Interviewer: The target is a short chain dehydrogenase from Pseudomonadota: MLDISQTDGLTTLQQHVQDRPLHFVFNAIGMLHDAASGIAPEKKLTDLDAEAMTRLFHINAITPALLLKSLEGNFKGRHQALFASLSARVGSIGDNRLGGWYAYRASKAAHNMLMKTAAVELRRLNPEMVVVCLHPGTTNTALSLPFQERVPEGKLFTPAFVAERLLAVLDELPQRESGLFVDWAGEPVPW

The starting minibinder is: MKKKSNKLSFLLNISKKDKKKKEVEGLFFGGNKVKGEIKGTLDDFEEIYEKILKEIKEIFEEML

Predicted structure:
Amino acid sequence: MLDISQTDGLTTLQQHVQDRPLHFVFNAIGMLHDAASGIAPEKKLTDLDAEAMTRLFHINAITPALLLKSLEGNFKGRHQALFASLSARVGSIGDNRLGGWYAYRASKAAHNMLMKTAAVELRRLNPEMVVVCLHPGTTNTALSLPFQERVPEGKLFTPAFVAERLLAVLDELPQRESGLFVDWAGEPVPW
Amino acid sequence: MKKKSNKLSFLLNISKKDKKKKEVEGLFFGGNKVKGEIKGTLDDFEEIYEKILKEIKEIFEEML
């Protein structure tokens, strides 16, 4: 299996896609916690662990950026191209009222900065290129499971509902500014 | 005329820009790996839309 968190995985991906134009990439790479490695969202400052933080930054921010780097040649041109990358509202600096989850919040904020920066550059390489950061809401998934009891009734989305909503949001973006941060309802999320 | 332009306006713009090459290619990533790949033609954009929706849905299902 092709592990794109590793350099050889990215090289193999490039060899697979070669110079073919890519029109659509949906990136859902991400990690909040990992029981096998003992990574859990921090509840307080003294919970910070450098190795855990490094791992989250690598998966949530570095890997999506290096993925985008690896596909740069496939986005270059004049074809319609969309790179949609899952982010999270908790990665918003402007919306951070609750605190906690230091590494996850920071890694998604870094993800957002990297995606925004790439969006600016890639428009010079392809005027039709769009990079967008998406907040999918709280989906009934393993990523959200430990925290679902805090979600209001009717706000825990099924995979089918989220997929339909995200695709609808993406379908309405192509004439908009690249480098947006939006949620499943099409509403802007503060950076 | 179907209402597909509202659901496929991004993909329809692809068809307008590259009339000799009706191919559409997409990639889907989850976990640390490639989850899926779409290669197709715009001759039946309904089929391409359903493939994209299926891939995204499966990504969220596998997160369960």

Designer: All structures and binding outcomes here are computed predictions, not measurements.

Interviewer: Does N13M/K17Y favour binding or disfavour it?

Designer: It strongly disfavours predicted binding, so the start remains the parent sequence. Binder Asn13 originally rests against target Gln80, and binder Lys17 forms a salt bridge with target Glu128, which tyrosine cannot do. The variant cannot be placed reliably, so its contacts are unknown.

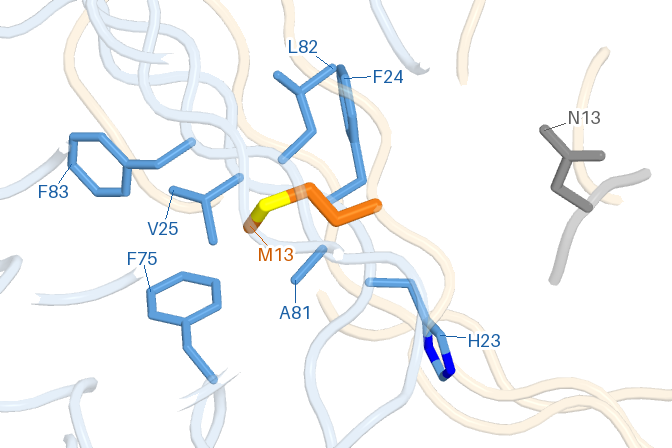
N13M overlaid on the earlier pose near target His23, Phe24 and Leu82, with the old side chain gray, the new orange and target residues blue. These views use one predicted model apiece and draw its polar contacts as dashes; the text follows the consensus of the predictions, so the two can differ.

Interviewer: Does K7F/E25N/L64Q retain, exceed or fall short of the parent sequence's binding?

Designer: It is predicted to exceed it, and becomes the parent sequence. Binder Lys7 offered a backbone hydrogen bond to target Asp171; phenylalanine lies against target Phe24, Leu167, Leu170 and Asp171. Covering that largely hydrophobic patch may outweigh binder position 25 losing its salt bridge to target Arg20. Binder Asn25 bonds to target Pro21's backbone, and binder Gln64 still touches target Thr141.

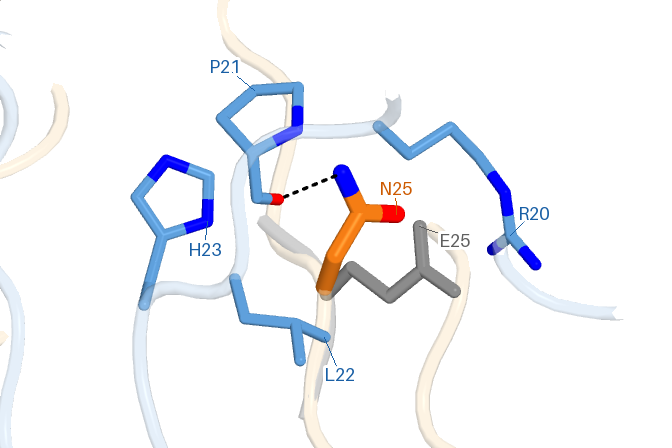
E25N beside target Arg20, Pro21, Leu22 and His23.

Interviewer: Has binding improved with N13E/N25S/L53K?

Designer: No, predicted binding declines, and the edits are dropped. Binder Glu13 leaves target Gln80, binder Ser25 switches a hydrogen bond from target Pro21 to Arg20, and binder Lys53 loses leucine's contact with target Ala163. Any of these could contribute.

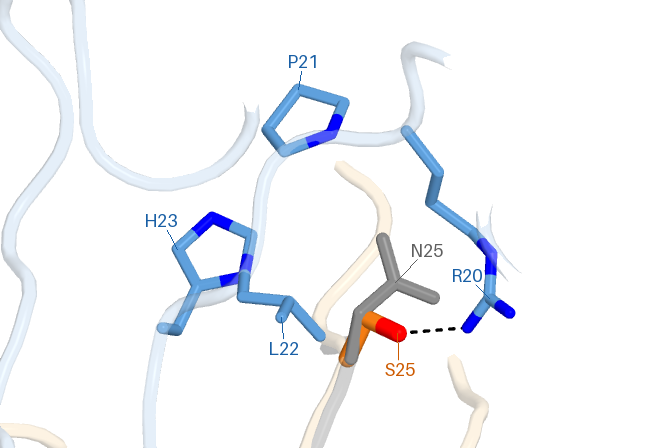
N25S beside target Arg20, Pro21 and His23.

Interviewer: Is binding impaired by G26V/K57E?

Designer: Not at all; predicted binding is enhanced, and both edits carry forward. Binder Val26 settles against target Phe24, which glycine only grazed, while binder Glu57 keeps lysine's contacts with target Pro159 and Ala160. Valine suits a strand and adds nonpolar surface, though this round doesn't isolate its effect.

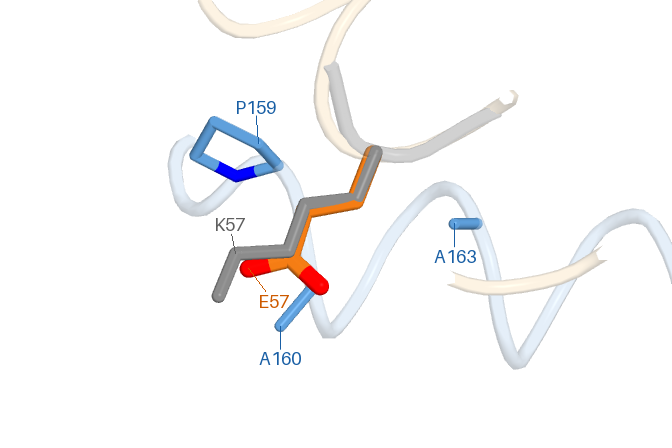
K57E beside target Pro159, Ala160 and Ala163.

Interviewer: Rate F10T/G30L/N32R: helps, hurts or neutral?

Designer: It hurts predicted binding, so the parent sequence stands. Binder Thr10 loses the ring's contacts with target His23, Phe24 and Leu82, while binder Leu30 adds little. Binder Arg32 turns a hydrogen bond with target Asp3 into a salt bridge, but approaches the target's like-charged Arg55.

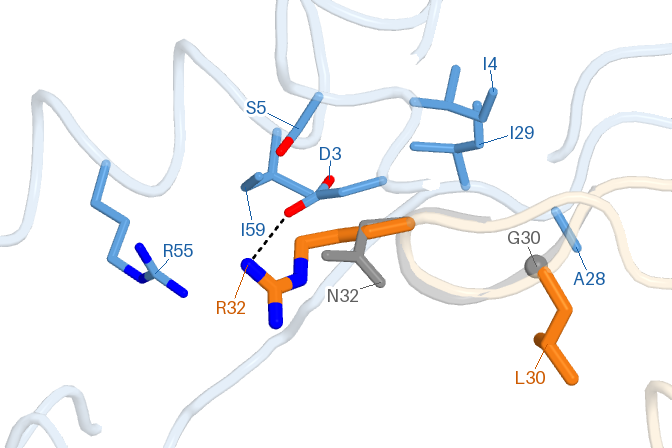
N32R and G30L near target Asp3, Ala28, Ile29 and Arg55.

Interviewer: What does F29V/E37K/Q64E do to the strength of the complex?

Designer: It weakens the modelled complex greatly and is discarded. Binder Val29 cannot reach target Leu13, Val25 and Leu67 as phenylalanine did. Binder Lys37 replaces a salt bridge to target Arg20 with likely repulsion, and binder position 64 makes little contact either way.

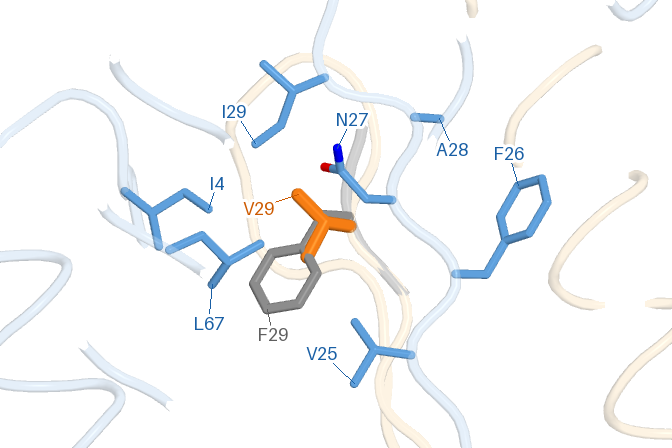
F29V among target Ile4, Val25, Ile29 and Leu67.

Interviewer: Is binding favoured or disfavoured by F7K/V26G/L53K?

Designer: Disfavoured, in the prediction, so nothing carries forward. Reverting binder positions 7 and 26 withdraws their packing around target Phe24, and binder Lys53 keeps only target Leu167 among leucine's partners. Lost hydrophobic coverage is a plausible cause.

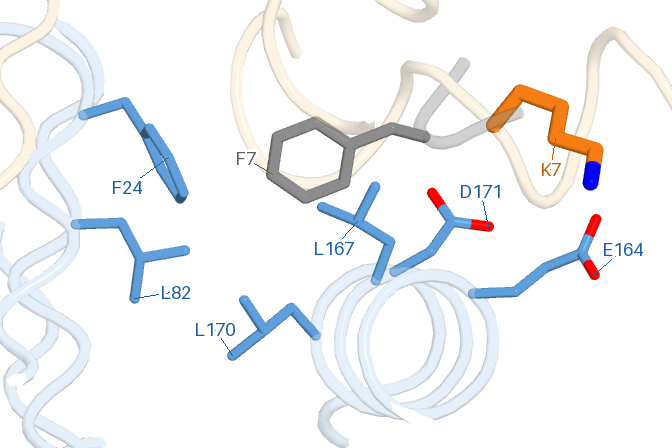
F7K near target Phe24, Leu167, Leu170 and Asp171.

Interviewer: Does F10Y/I14V/F60Y match, exceed or fall short of the parent sequence?

Designer: Its predicted binding falls far short, and it is dropped. Binder Tyr10 shifts from the target's Phe24 and Leu82 to Gln175, and binder Val14 loses target His23 and Gln80. Binder Tyr60 gives up target Phe26, Leu86, Pro136 and Leu166. These nonpolar sites may accommodate hydroxyls poorly.

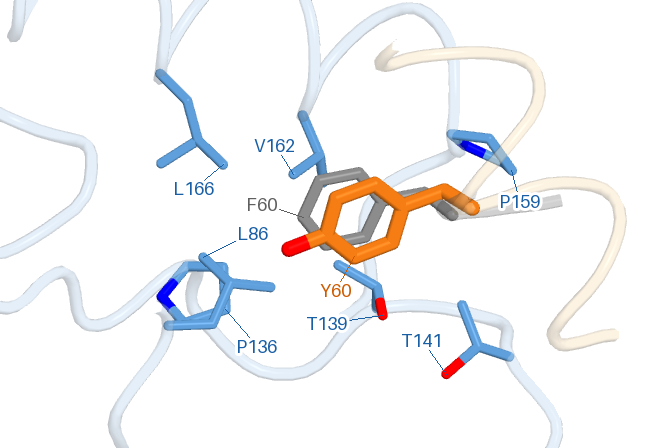
F60Y among target Leu86, Pro136, Thr139 and Leu166.

Interviewer: Does S9N/N13E/K39Y improve on the parent sequence?

Designer: Yes, predicted binding improves, making this the new parent sequence. Binder Tyr39 lies against target His16 and Arg20, plausibly relieving lysine's repulsion with that arginine. Binder Asn9 adds packing against target Asp171, and binder Glu13 stays beside target Gln80. No edit can take sole credit.

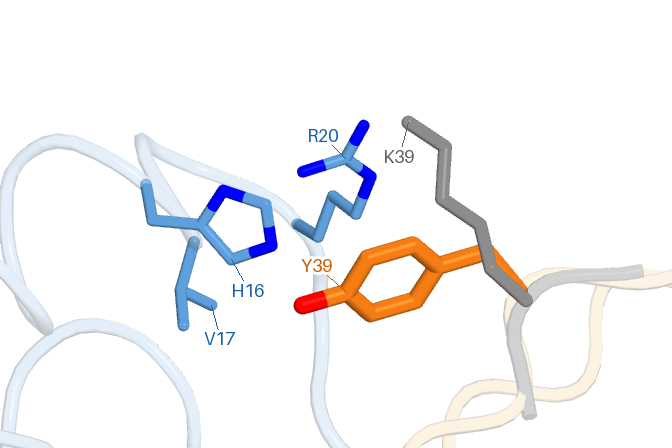
K39Y beside target His16, Val17 and Arg20.

Interviewer: Does I56W/M63Y/Q64N impair binding?

Designer: Yes, predicted binding is badly impaired, so the parent sequence stays. Binder Trp56 reaches further, to target Leu166 and Leu170, but binder Tyr63 loses the backbone bond to target Ala142, and binder Asn64 leaves target Asn140 and Thr141. The added bulk may dislodge the helix end.

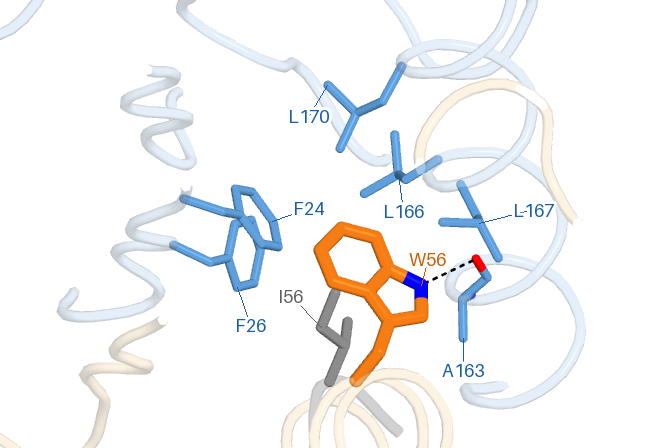
I56W among target Phe24, Phe26, Leu166 and Leu170.

Interviewer: Is V26I/Y49K helpful, harmful or neutral?

Designer: Very harmful to predicted binding, and neither edit is kept. Binder Ile26 meets target Phe24 as valine did, whereas binder Lys49 abandons tyrosine's contact with target Leu167. Uncovering that leucine could be costly, though crowding by isoleucine is also possible.

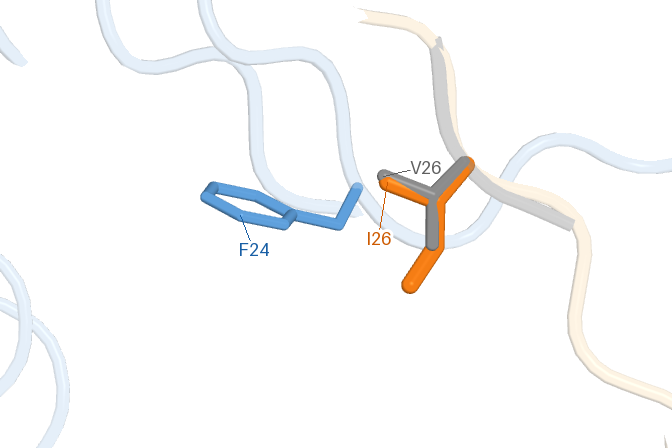
V26I beside target Phe24.

Interviewer: How does G30K/I52H/E57D affect the complex's strength?

Designer: It weakens it sharply in the prediction and is discarded. Binder Ile52 sat against target Phe24 and Leu167, where polar histidine may fit poorly. Binder Gly30 skimmed target Ala28, and binder Glu57 touched target Pro159. No dependable arrangement emerges for the variant, so the explanation is tentative.

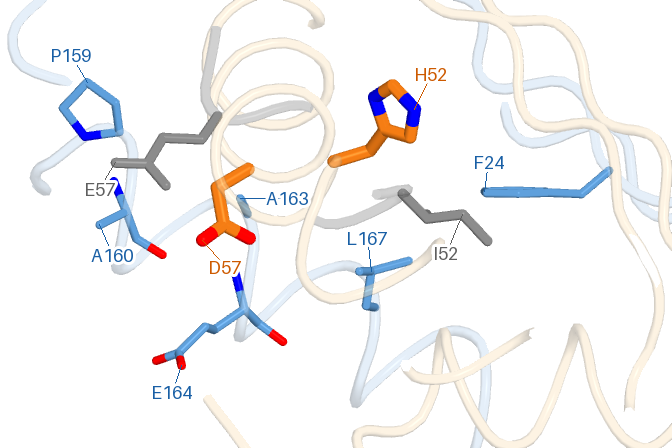
E57D and I52H overlaid on the earlier pose near target Phe24, Pro159 and Leu167.

Interviewer: Does K2S/S5M/Y39R favour binding or disfavour it?

Designer: Neither, the prediction suggests, so the parent sequence stands. Binder position 2 had little contact to lose, binder Met5 loses serine's hydrogen bond to target Asp171, and binder Arg39 brings positive charge near target Arg20. A restored salt bridge from binder Glu37 to that arginine may compensate.

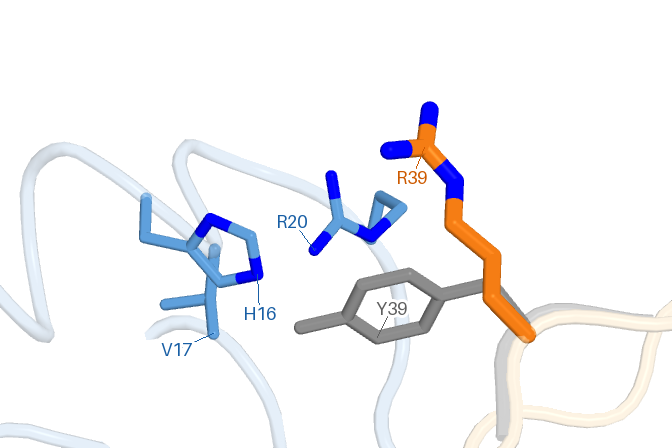
Y39R beside target His16, Val17 and Arg20.

Interviewer: Does S5L/N9Y/N32K retain the parent sequence's binding, exceed it or fall short?

Designer: It is predicted to fall far short, and is dropped. Binder positions 5 and 9 lose their hydrogen bonds to target Asp171. Binder Lys32 loses asparagine's bond to target Asp3 and nears target Arg55, suggesting repulsion on top of lost polar anchoring.

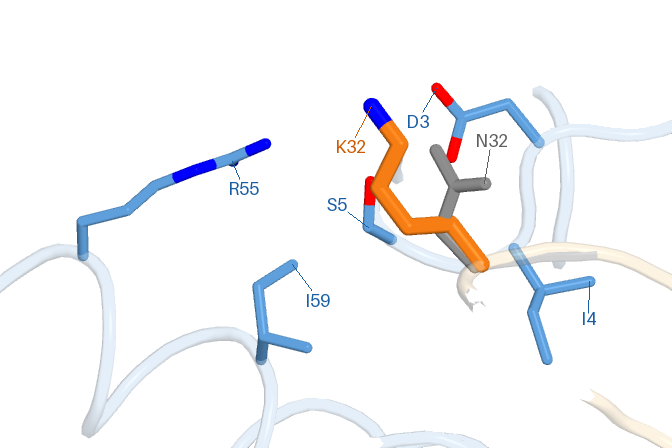
N32K near target Asp3, Ile4 and Arg55.

Interviewer: Is binding any better with E23N/N25W/E37T?

Designer: No, predicted binding declines steeply, leaving the parent sequence unchanged. Binder position 23 stays marginal, binder Trp25 preserves backbone pairing with target His23 and Phe24, and binder Thr37 loses glutamate's hydrogen bond to target His16. These contacts don't fully explain so large a drop.

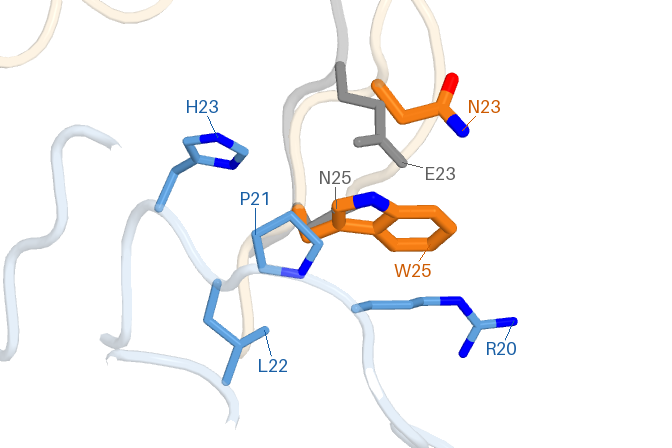
N25W and E23N beside target Arg20, Pro21 and His23.

Interviewer: Is binding impaired by I14M/Y39K/L53K?

Designer: Yes, severely, by prediction, so none is kept. Binder Met14 loses target Gln80, and binder Lys39 gives up target His16 while placing like charge beside target Arg20. Binder Lys53 loses target Ala163 but gains a salt bridge with target Glu164, apparently too little compensation.

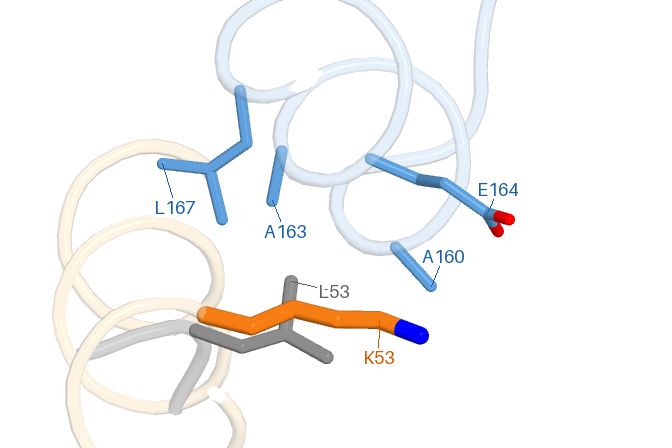
L53K beside target Ala163, Glu164 and Leu167.

Interviewer: How would you rate K2W/N9H/K33Y?

Designer: It hurts predicted binding greatly and is set aside. Where the lysines hardly engaged, binder Trp2 reaches target Phe161 and binder Tyr33 meets target Met1, Leu2 and Asp3. Binder His9 keeps only the backbone bond to target Asp171. The contacts leave the size of this loss unexplained.

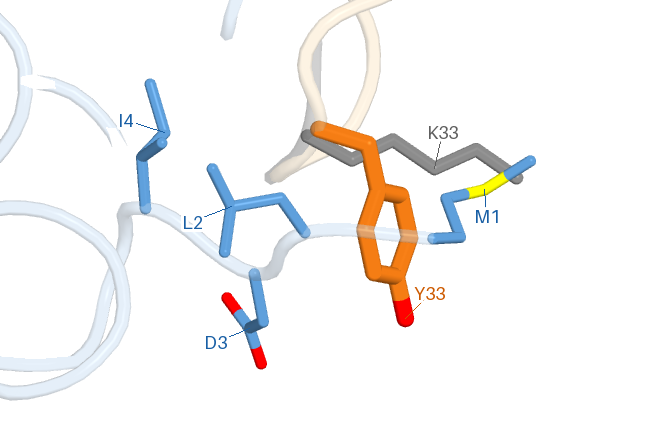
K33Y beside target Met1, Leu2, Asp3 and Ile4.

Interviewer: Which design is best overall?

Designer: The one combining K7F/E25N/L64Q, G26V/K57E and S9N/N13E/K39Y, predicted to bind far better than the start: MKKKSNFLNFLLEISKKDKKKKEVNVLFFGGNKVKGEIYGTLDDFEEIYEKILKEIEEIFEEMQ

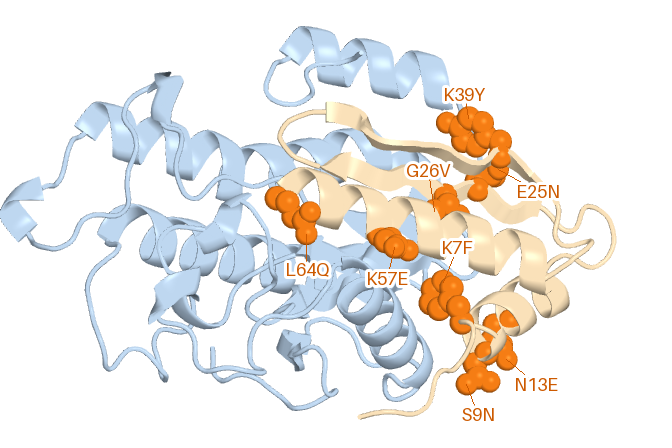
The final complex, with the target pale blue, the binder pale orange and side chains changed from the start as orange spheres.

Interviewer: What does this target want from a binder?

Designer: The predictions favour a binder strand, positions 25 to 29, pairing with the target backbone from His23 to Ala28, with hydrophobic packing on both sides. Binder Phe29 reaches target Leu13, Val25 and Leu67. Binder Phe7, Phe10, Val26, Ile52 and Ile56 surround target Phe24, binder Tyr49 and Leu53 cover target Leu167, and binder Phe60 fits among target Phe26, Leu86 and Leu166.

At the edges, they favour polar partners: binder Ser5 and Asn9 for target Asp171, binder Lys17 for target Glu128, binder Asn32 for target Asp3, and binder Glu37 and Tyr39 around target His16 and Arg20.

They argue against shrinking the binder's interface phenylalanines, adding bulk at binder positions 56 and 63, and putting lysine at binder positions 32, 37, 49 or 53, near target arginines or hydrophobic surface. Because every round combines edits, each of these preferences remains an inference.